The target is an NAD(P)H-dependent FMN reductase from Pseudochrobactrum: MPKLYTIICATRSARHGDKFAKWFNDFAAANSDFDAELVDLAEVKLPFFDESTHPRAQKYEHEHTKKWSKLIDAGDAFVFVIPEYNYSPPAEFFNAVNFLNTEWNYKPAAIMSYGGVSGGLRSAQVARSHLSTLRMMPLPEGIPLPNYPQFLNENGEFVATEMVEASAKTVLAELKVWNDGLQTIRNK

Our starting binder is a nanobody, numbered sequentially rather than by an antibody scheme: QVQLQESGGGLVQAGGSLRLSCAASGSTLSGYAMGWYRQAPGKEREFVAGIIDPGNIDYADSVKGRFTISRDNAKNTVYLQMNSLKPEDTAVYYCAVLAGVATATLLSERRYAAYWGQGTQVTVSS

Computed backbone of the complex, before any changes:
Amino acid sequence: MPKLYTIICATRSARHGDKFAKWFNDFAAANSDFDAELVDLAEVKLPFFDESTHPRAQKYEHEHTKKWSKLIDAGDAFVFVIPEYNYSPPAEFFNAVNFLNTEWNYKPAAIMSYGGVSGGLRSAQVARSHLSTLRMMPLPEGIPLPNYPQFLNENGEFVATEMVEASAKTVLAELKVWNDGLQTIRNK
Amino acid sequence: QVQLQESGGGLVQAGGSLRLSCAASGSTLSGYAMGWYRQAPGKEREFVAGIIDPGNIDYADSVKGRFTISRDNAKNTVYLQMNSLKPEDTAVYYCAVLAGVATATLLSERRYAAYWGQGTQVTVSS
Repeated sequence: MPKLYTIICATRSARHGDKFAKWFNDFAAANSDFDAELVDLAEVKLPFFDESTHPRAQKYEHEHTKKWSKLIDAGDAFVFVIPEYNYSPPAEFFNAVNFLNTEWNYKPAAIMSYGGVSGGLRSAQVARSHLSTLRMMPLPEGIPLPNYPQFLNENGEFVATEMVEASAKTVLAELKVWNDGLQTIRNK
Repeated sequence: QVQLQESGGGLVQAGGSLRLSCAASGSTLSGYAMGWYRQAPGKEREFVAGIIDPGNIDYADSVKGRFTISRDNAKNTVYLQMNSLKPEDTAVYYCAVLAGVATATLLSERRYAAYWGQGTQVTVSS
């Protein structure tokens, strides 16, 4: 079973992305052939980028980088769960992605975005542009959560709508299509 | 449960105008891609126009410059203003909401349509 990582990219204590990512990870495990695993950047705890050599060389000095590299290298497909901060992804997203290089290559990625009226779509587009430079296939499909408080019940729990579920199914189907193709490049 | 109801169809003379509405219920569809498709007798359902937001709109070549798609998020409604109508615009017009569409380039692909309306007949007489 190909490995799918759902990555929680906001790390602040008042974040909401952990609820959205947990739901998607459980949904993927139940509704796809992916081996789904949740990754929380708040638990990975990368410092600001601190490697002395370009990541392409894979001459990692720090244990936090070596662990991050090993984890990501084992992944076949990715979903990044990102808020829209000033039209953009949070700093944690860029830092974590920039730590590595070839570990990302020839792997599909999708964005589950959340924000106001646009559902974080501007942030998602910034993320796609960034990921493409790492030889990833960032899907034009995605899972927007527009006006995201509407998805939180009285207890602050995430309640997915029919549209959220339909969007997740679309993304999972496309991640499989692209991974099946790209895996032939990775495995040769 | 997402439900879509089209209205505003009817009989109109060539060169005339109609405005179609698609009212959504069962969920707030603000931020989700929505579109209009049409089907003439004996033909496949074809893309007419799609919208995510005002900066992300697409039109079929056959209707560019004549039709305008818009949405009113407060009313949970999408509109199609059809001007300069021709007999070849005669069809049943369907509203759809698209799942997983996050970029305008996918608006024309009906395979993303998750929910369809029941359709409204537009007939353009010569």

On the target, the site runs from a loop, Pro140 to Gly142, into a strand bearing Pro144 and Pro146. Alongside lie Leu121 and a helix presenting Glu162, Met163, Ala166, Thr170 and Glu174. All structures and binding effects here come from prediction, not laboratory tests. We compare each variant with the reference, the best design so far.

We begin with Ser30→Thr, Ala99→Gln and Thr103→Ser. In CDR1, Ser30 only grazes the target. In CDR3, Ala99 rests on target Ala166 and hydrogen-bonds through its backbone to Thr170, while Thr103 meets target Pro140. The model reports greatly impaired binding, with no reliable placement of the binder. Glutamine may crowd the helix, but we cannot separate the three changes.

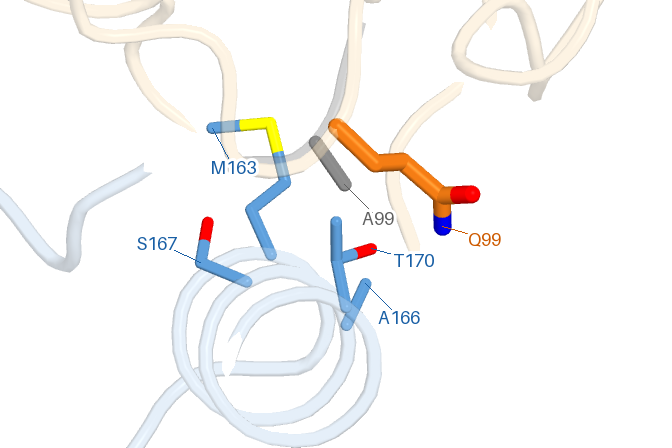
Ala99→Gln near target Ala166 and Thr170, with the old side chain gray, the new one orange and target residues blue. Dashes in these pictures mark polar contacts in a single prediction; the discussion ignores those that don't recur across predictions.

Take Val97→Tyr in CDR3, where valine leans on target Met163. Modeled, this appears to enhance binding. Tyrosine keeps that contact and adds a hydrogen bond to the methionine's backbone, while binder Tyr115 shifts from Met163 to Glu162. A ring tipped with a hydroxyl probably helps by doing both jobs. This becomes the reference.

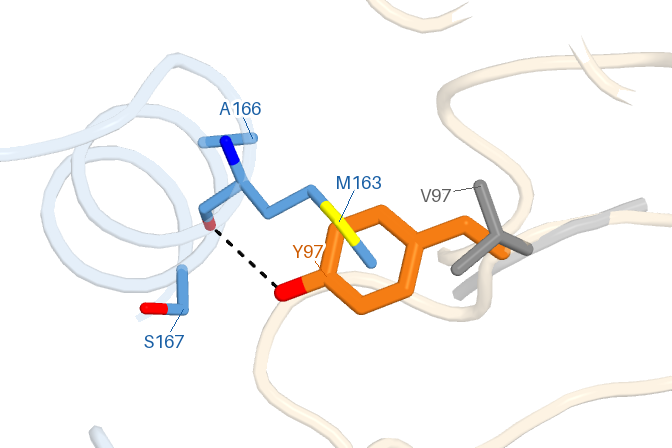
Val97→Tyr beside target Met163, Ala166 and Ser167.

Now we pair Ser27→Val, at a serine brushing target Met163, with Ala99→Arg, at the alanine against target Ala166. Predicted binding is severely impaired, and no dependable complex emerges. Both variants that enlarge position 99 fare badly, suggesting limited room, though neither isolates it.

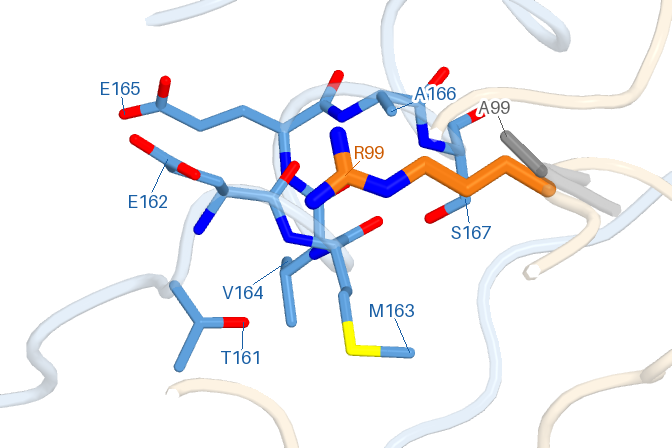
Ala99→Arg overlaid on the reference pose, along target Thr161 to Ser167.

Gly100→His alters a CDR3 glycine whose backbone hydrogen-bonds to that of target Gly142. Following this change, computed binding is sharply reduced, and the binder's position becomes uncertain. Two backbones this close probably leave little space for a ring.

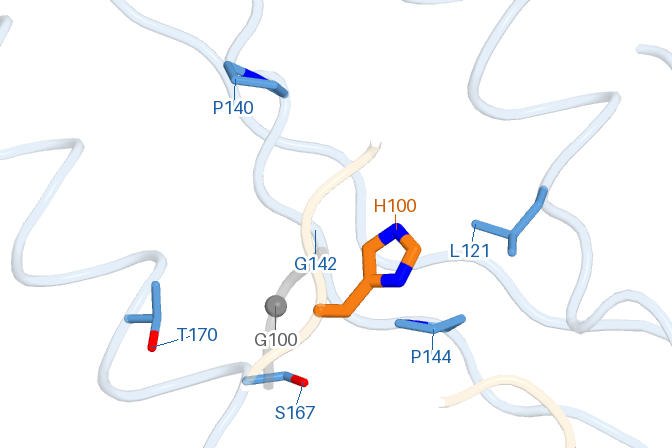
Gly100→His with target Gly142, Pro144 and Ser167.

Consider Tyr32→Asp, Thr103→Leu and Tyr115→Leu. Tyr32, in CDR1, lies against target Pro146 and Met163; the others meet target Pro140 and Glu162, respectively. This binder is predicted to be far weaker than the reference, with no trustworthy pose. A carboxylate on a nonpolar patch could be costly, although either leucine might contribute.

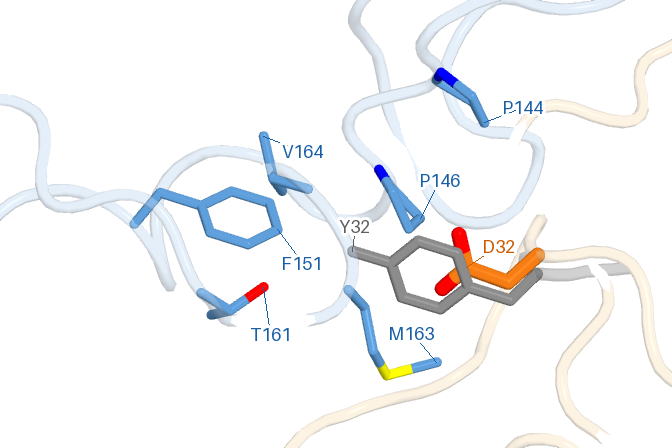
Tyr32→Asp overlaid on the reference pose, near target Pro146 and Met163.

Gly100→Arg returns us to the backbone partner of target Gly142. For this variant, binding is expected to deteriorate greatly. The model cannot settle on an arrangement, and I infer that even a flexible side chain is hard to accommodate here.

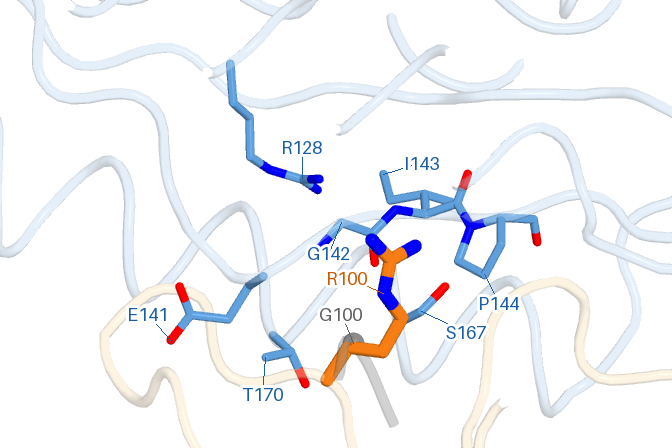
Gly100→Arg overlaid on the reference pose, near target Glu141 and Gly142.

Tyr32→Gln replaces the ring lying on target Pro146 and Met163. The model's verdict is impaired binding. Glutamine merely skims target Pro144, Pro146 and Phe151. Binder Thr28, Ser30 and Ala102 gain contacts with target Gln150, Asn147 and Gly142, respectively, but these apparently cannot replace the ring's broad nonpolar face.

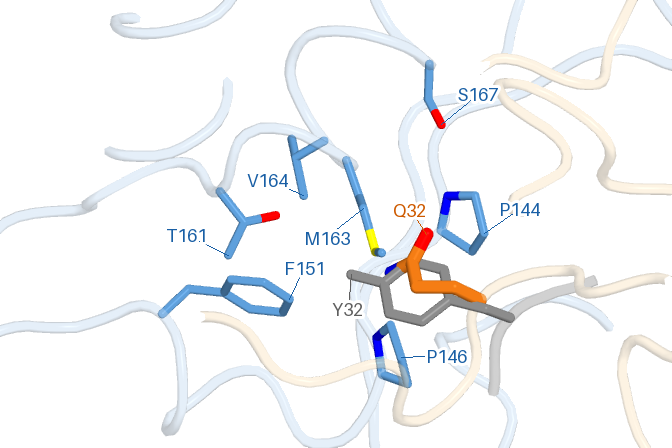
Tyr32→Gln among target Pro144, Pro146, Phe151 and Met163.

Next come Ser30→Thr and Gly100→Arg together. The serine lightly touches target Val117, Pro146 and Asn147, and the glycine bonds to target Gly142. In the model, the pair appears to impair binding severely, leaving no credible pose. Arginine alone does as much, so we learn little about threonine.

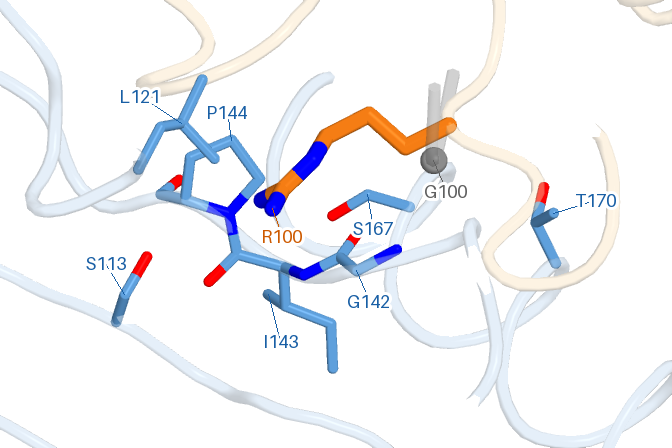
Gly100→Arg overlaid on the reference pose, with target Leu121, Gly142 and Pro144.

Tyr32→Thr puts a short, branched residue where the ring covers target Pro146 and Met163. Predicted binding is impaired. Threonine scarcely reaches Met163, and the same three contacts appear elsewhere as with glutamine. Again, lost packing seems to outweigh them.

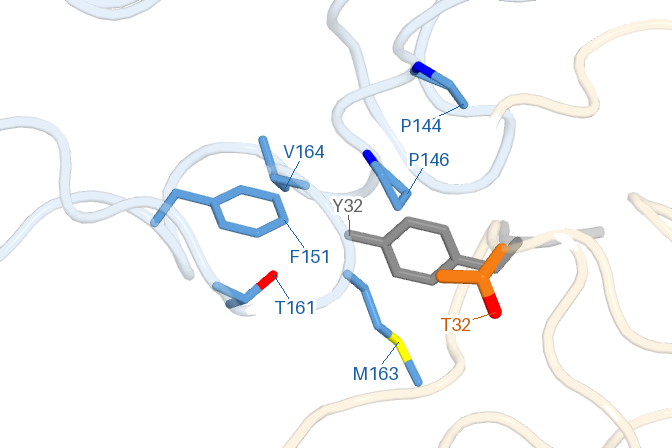
Tyr32→Thr near target Pro146 and Met163.

Now combine Gly31→Phe, Tyr112→Asn and Tyr115→Phe. Gly31 grazes target Val117, Leu121 and Pro146. Tyr112 hydrogen-bonds to target Glu141 and lies against it and Thr170, while Tyr115 meets target Glu162. After these changes, computed binding falls steeply, with no reliable complex to inspect. Bulk at 31 and a missing ring at 112 are both plausible causes.

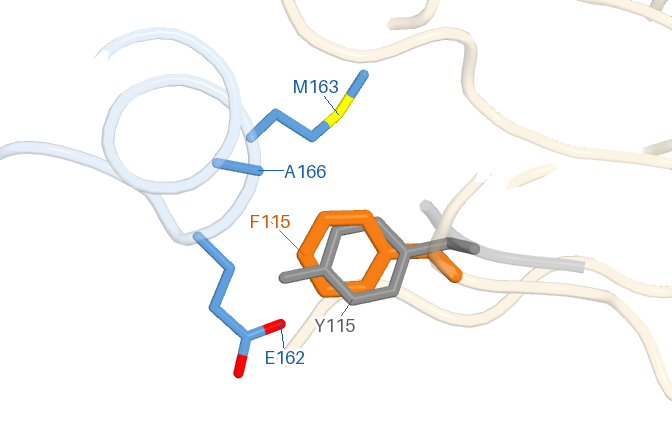
Tyr115→Phe beside target Glu162, Met163 and Ala166.

What about Tyr32→Arg, again at the ring on target Pro146 and Met163? This binder is predicted to be much weaker than the reference. Yet arginine touches both residues, so the contacts alone do not explain it. Placing a charge against nonpolar surface may be the cost.

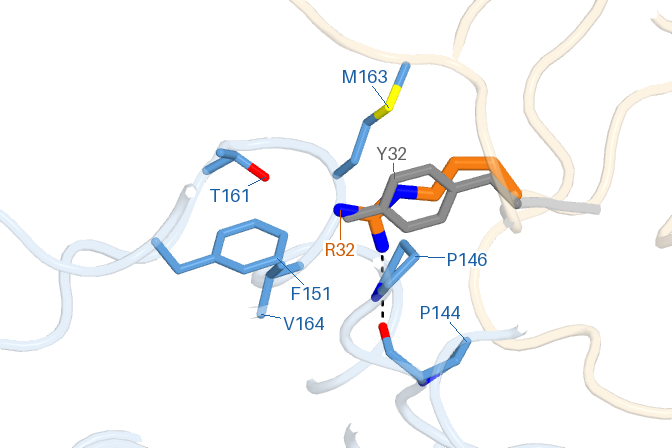
Tyr32→Arg with target Pro146, Phe151 and Met163.

Tyr32→Phe, Gly100→Ser and Leu107→Trp alter that same ring, the glycine paired with target Gly142, and a leucine with no lasting target contact. Here binding is expected to deteriorate badly, and the pose is unresolved. Given the other results at 100, I suspect serine, but we cannot judge phenylalanine or tryptophan separately.

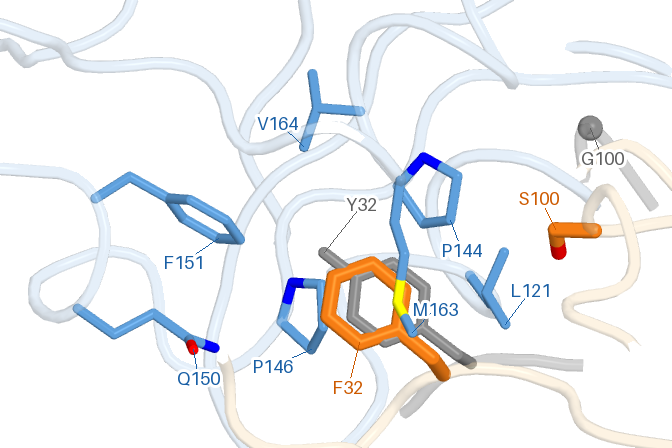
Tyr32→Phe and Gly100→Ser near target Pro144, Pro146 and Met163.

We revisit Tyr32→Gln, over target Pro146 and Met163, adding Arg111→Phe at an arginine that forms a salt bridge with target Glu174. The model returns greatly impaired binding and no convincing placement. The drop exceeds that for glutamine alone, suggesting that the charge pair matters or that phenylalanine fits poorly.

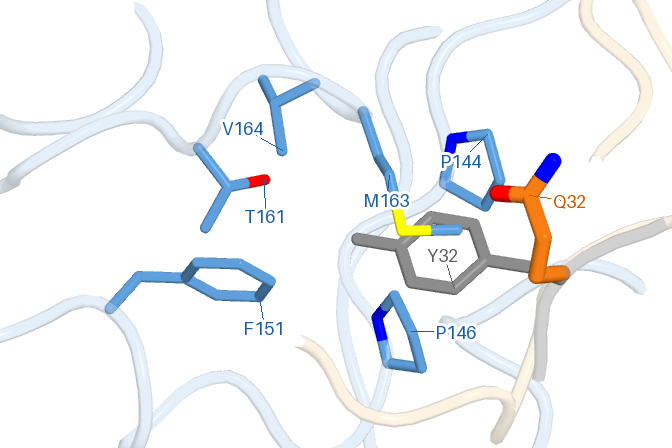
Tyr32→Gln overlaid on the reference pose, beside target Pro146 and Met163.

Turn to Ala102→Leu with Tyr115→Phe. Ala102 only brushes target Leu121, Arg128 and the Pro140 loop, and Tyr115 rests on target Glu162. Modeled together, they appear to enhance binding. Leu102 nestles against target Leu121, Pro140, Glu141, Gly142 and Pro144, and its backbone hydrogen-bonds to Gln125 and the backbone of Pro140. Phe115 touches both target Glu162 and Met163. Leucine plausibly fills space that alanine leaves empty, but the credit belongs to the pair, and we carry both into the reference.

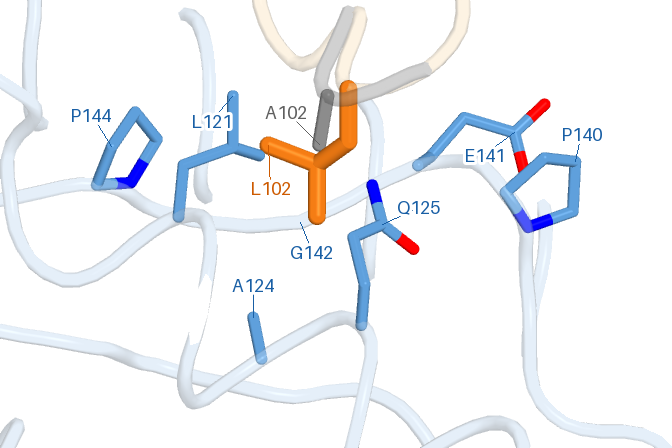
Ala102→Leu among target Leu121, Gln125, Pro140 and Pro144.

Next we have Leu29→Phe, Arg111→Lys and Tyr112→Asn. Leu29 skims target Met163, Arg111 pairs with target Glu174, and Tyr112 engages target Glu141 and Thr170. Predicted binding is heavily impaired. Phe29 remains marginal, neither Lys111 nor Asn112 keeps a steady contact, and binder Ala99 loses its bond to Thr170, although Gly100 gains one to target Ser167. Releasing both glutamates probably hurts; here, retaining positive charge does not retain the salt bridge.

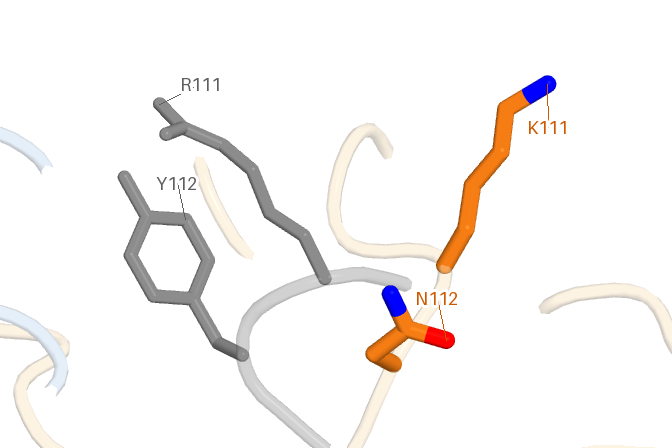
Tyr112→Asn and Arg111→Lys, with the reference binder overlaid on the variant's pose.

Leu106→Asn puts an amide where CDR3 leans on target Pro140 and Glu141. Following this change, computed binding is reduced. Asparagine hardly touches either, and binder Leu102 loses both backbone hydrogen bonds and its packing against Pro140. Arg111 gains a salt bridge to target Glu141, and Phe115 reaches target Ala166, apparently without compensating. Leu106 may therefore brace the neighboring stretch of its loop.

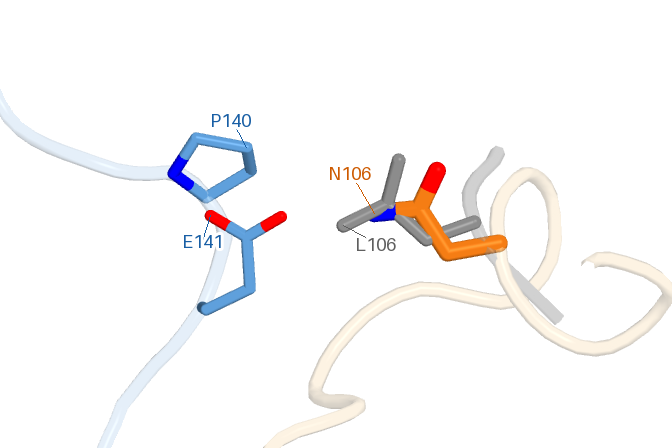
Leu106→Asn beside target Pro140 and Glu141.

Gly100→Gln gives the partner of target Gly142 a neutral, flexible side chain. The binder is predicted to be far weaker than the reference and has no well-defined pose. Histidine, arginine and glutamine all behave alike, which points to a need for glycine's small size or backbone freedom.

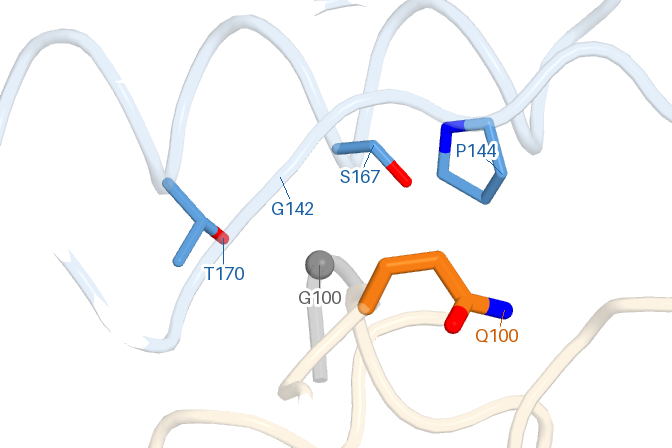
Gly100→Gln with target Gly142, Pro144, Ser167 and Thr170.

Now take Thr28→Glu, Thr103→Val and Arg110→Glu. Thr28 grazes target Gln150 and Met163, Thr103 sits on target Pro140, and Arg110 has no stable partner on the target. For this variant, binding is expected to improve. Glu28 hydrogen-bonds to target Asn147, binder Ser27 settles against target Met163, Val103 keeps the Pro140 contact, and Glu110 stays unengaged. The added bond and a less polar neighbor for proline could both help, though no change is isolated. We keep all three.

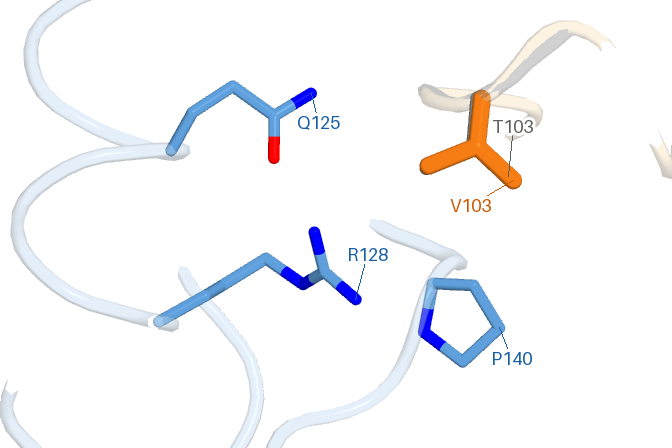
Thr103→Val near target Gln125, Arg128 and Pro140.

That gives our best design, predicted to bind far better than the start: QVQLQESGGGLVQAGGSLRLSCAASGSELSGYAMGWYRQAPGKEREFVAGIIDPGNIDYADSVKGRFTISRDNAKNTVYLQMNSLKPEDTAVYYCAYLAGVLVATLLSEERYAAFWGQGTQVTVSS

It carries Thr28→Glu, Val97→Tyr, Ala102→Leu, Thr103→Val, Arg110→Glu and Tyr115→Phe, and its interface is modeled with confidence.

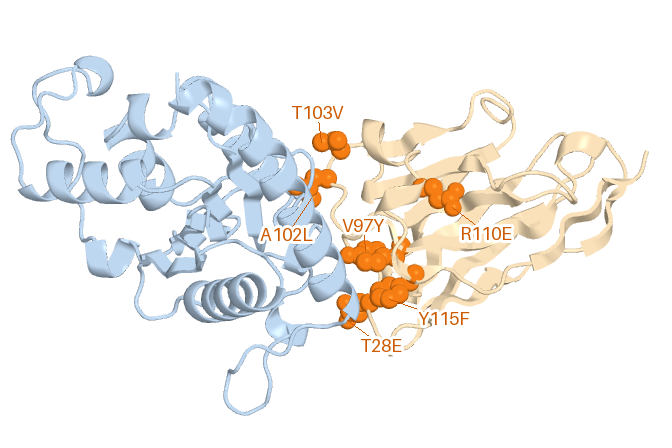
The whole final complex, with the target pale blue, the binder pale orange and side chains that differ from the start as orange spheres.

So what does this target want? The predictions favor aromatic rings around its Met163: binder Tyr32, which also covers Pro144 and Pro146, Tyr97 with its added hydrogen bond, and Phe115. Around target Pro140, they favor aliphatic side chains, namely Leu102, Val103 and Leu106. Polar links complete the interface, from binder Arg111 to target Glu174, Tyr112 to Glu141, and Glu28 to Asn147. Of the retained changes, only Tyr97 shows its benefit alone.

The predictions also favor keeping binder Gly100 against the target backbone and, less certainly, a small residue at 99. They argue against a charged or smaller polar residue at 32, asparagine at 106, and giving up the contacts of Arg111 and Tyr112.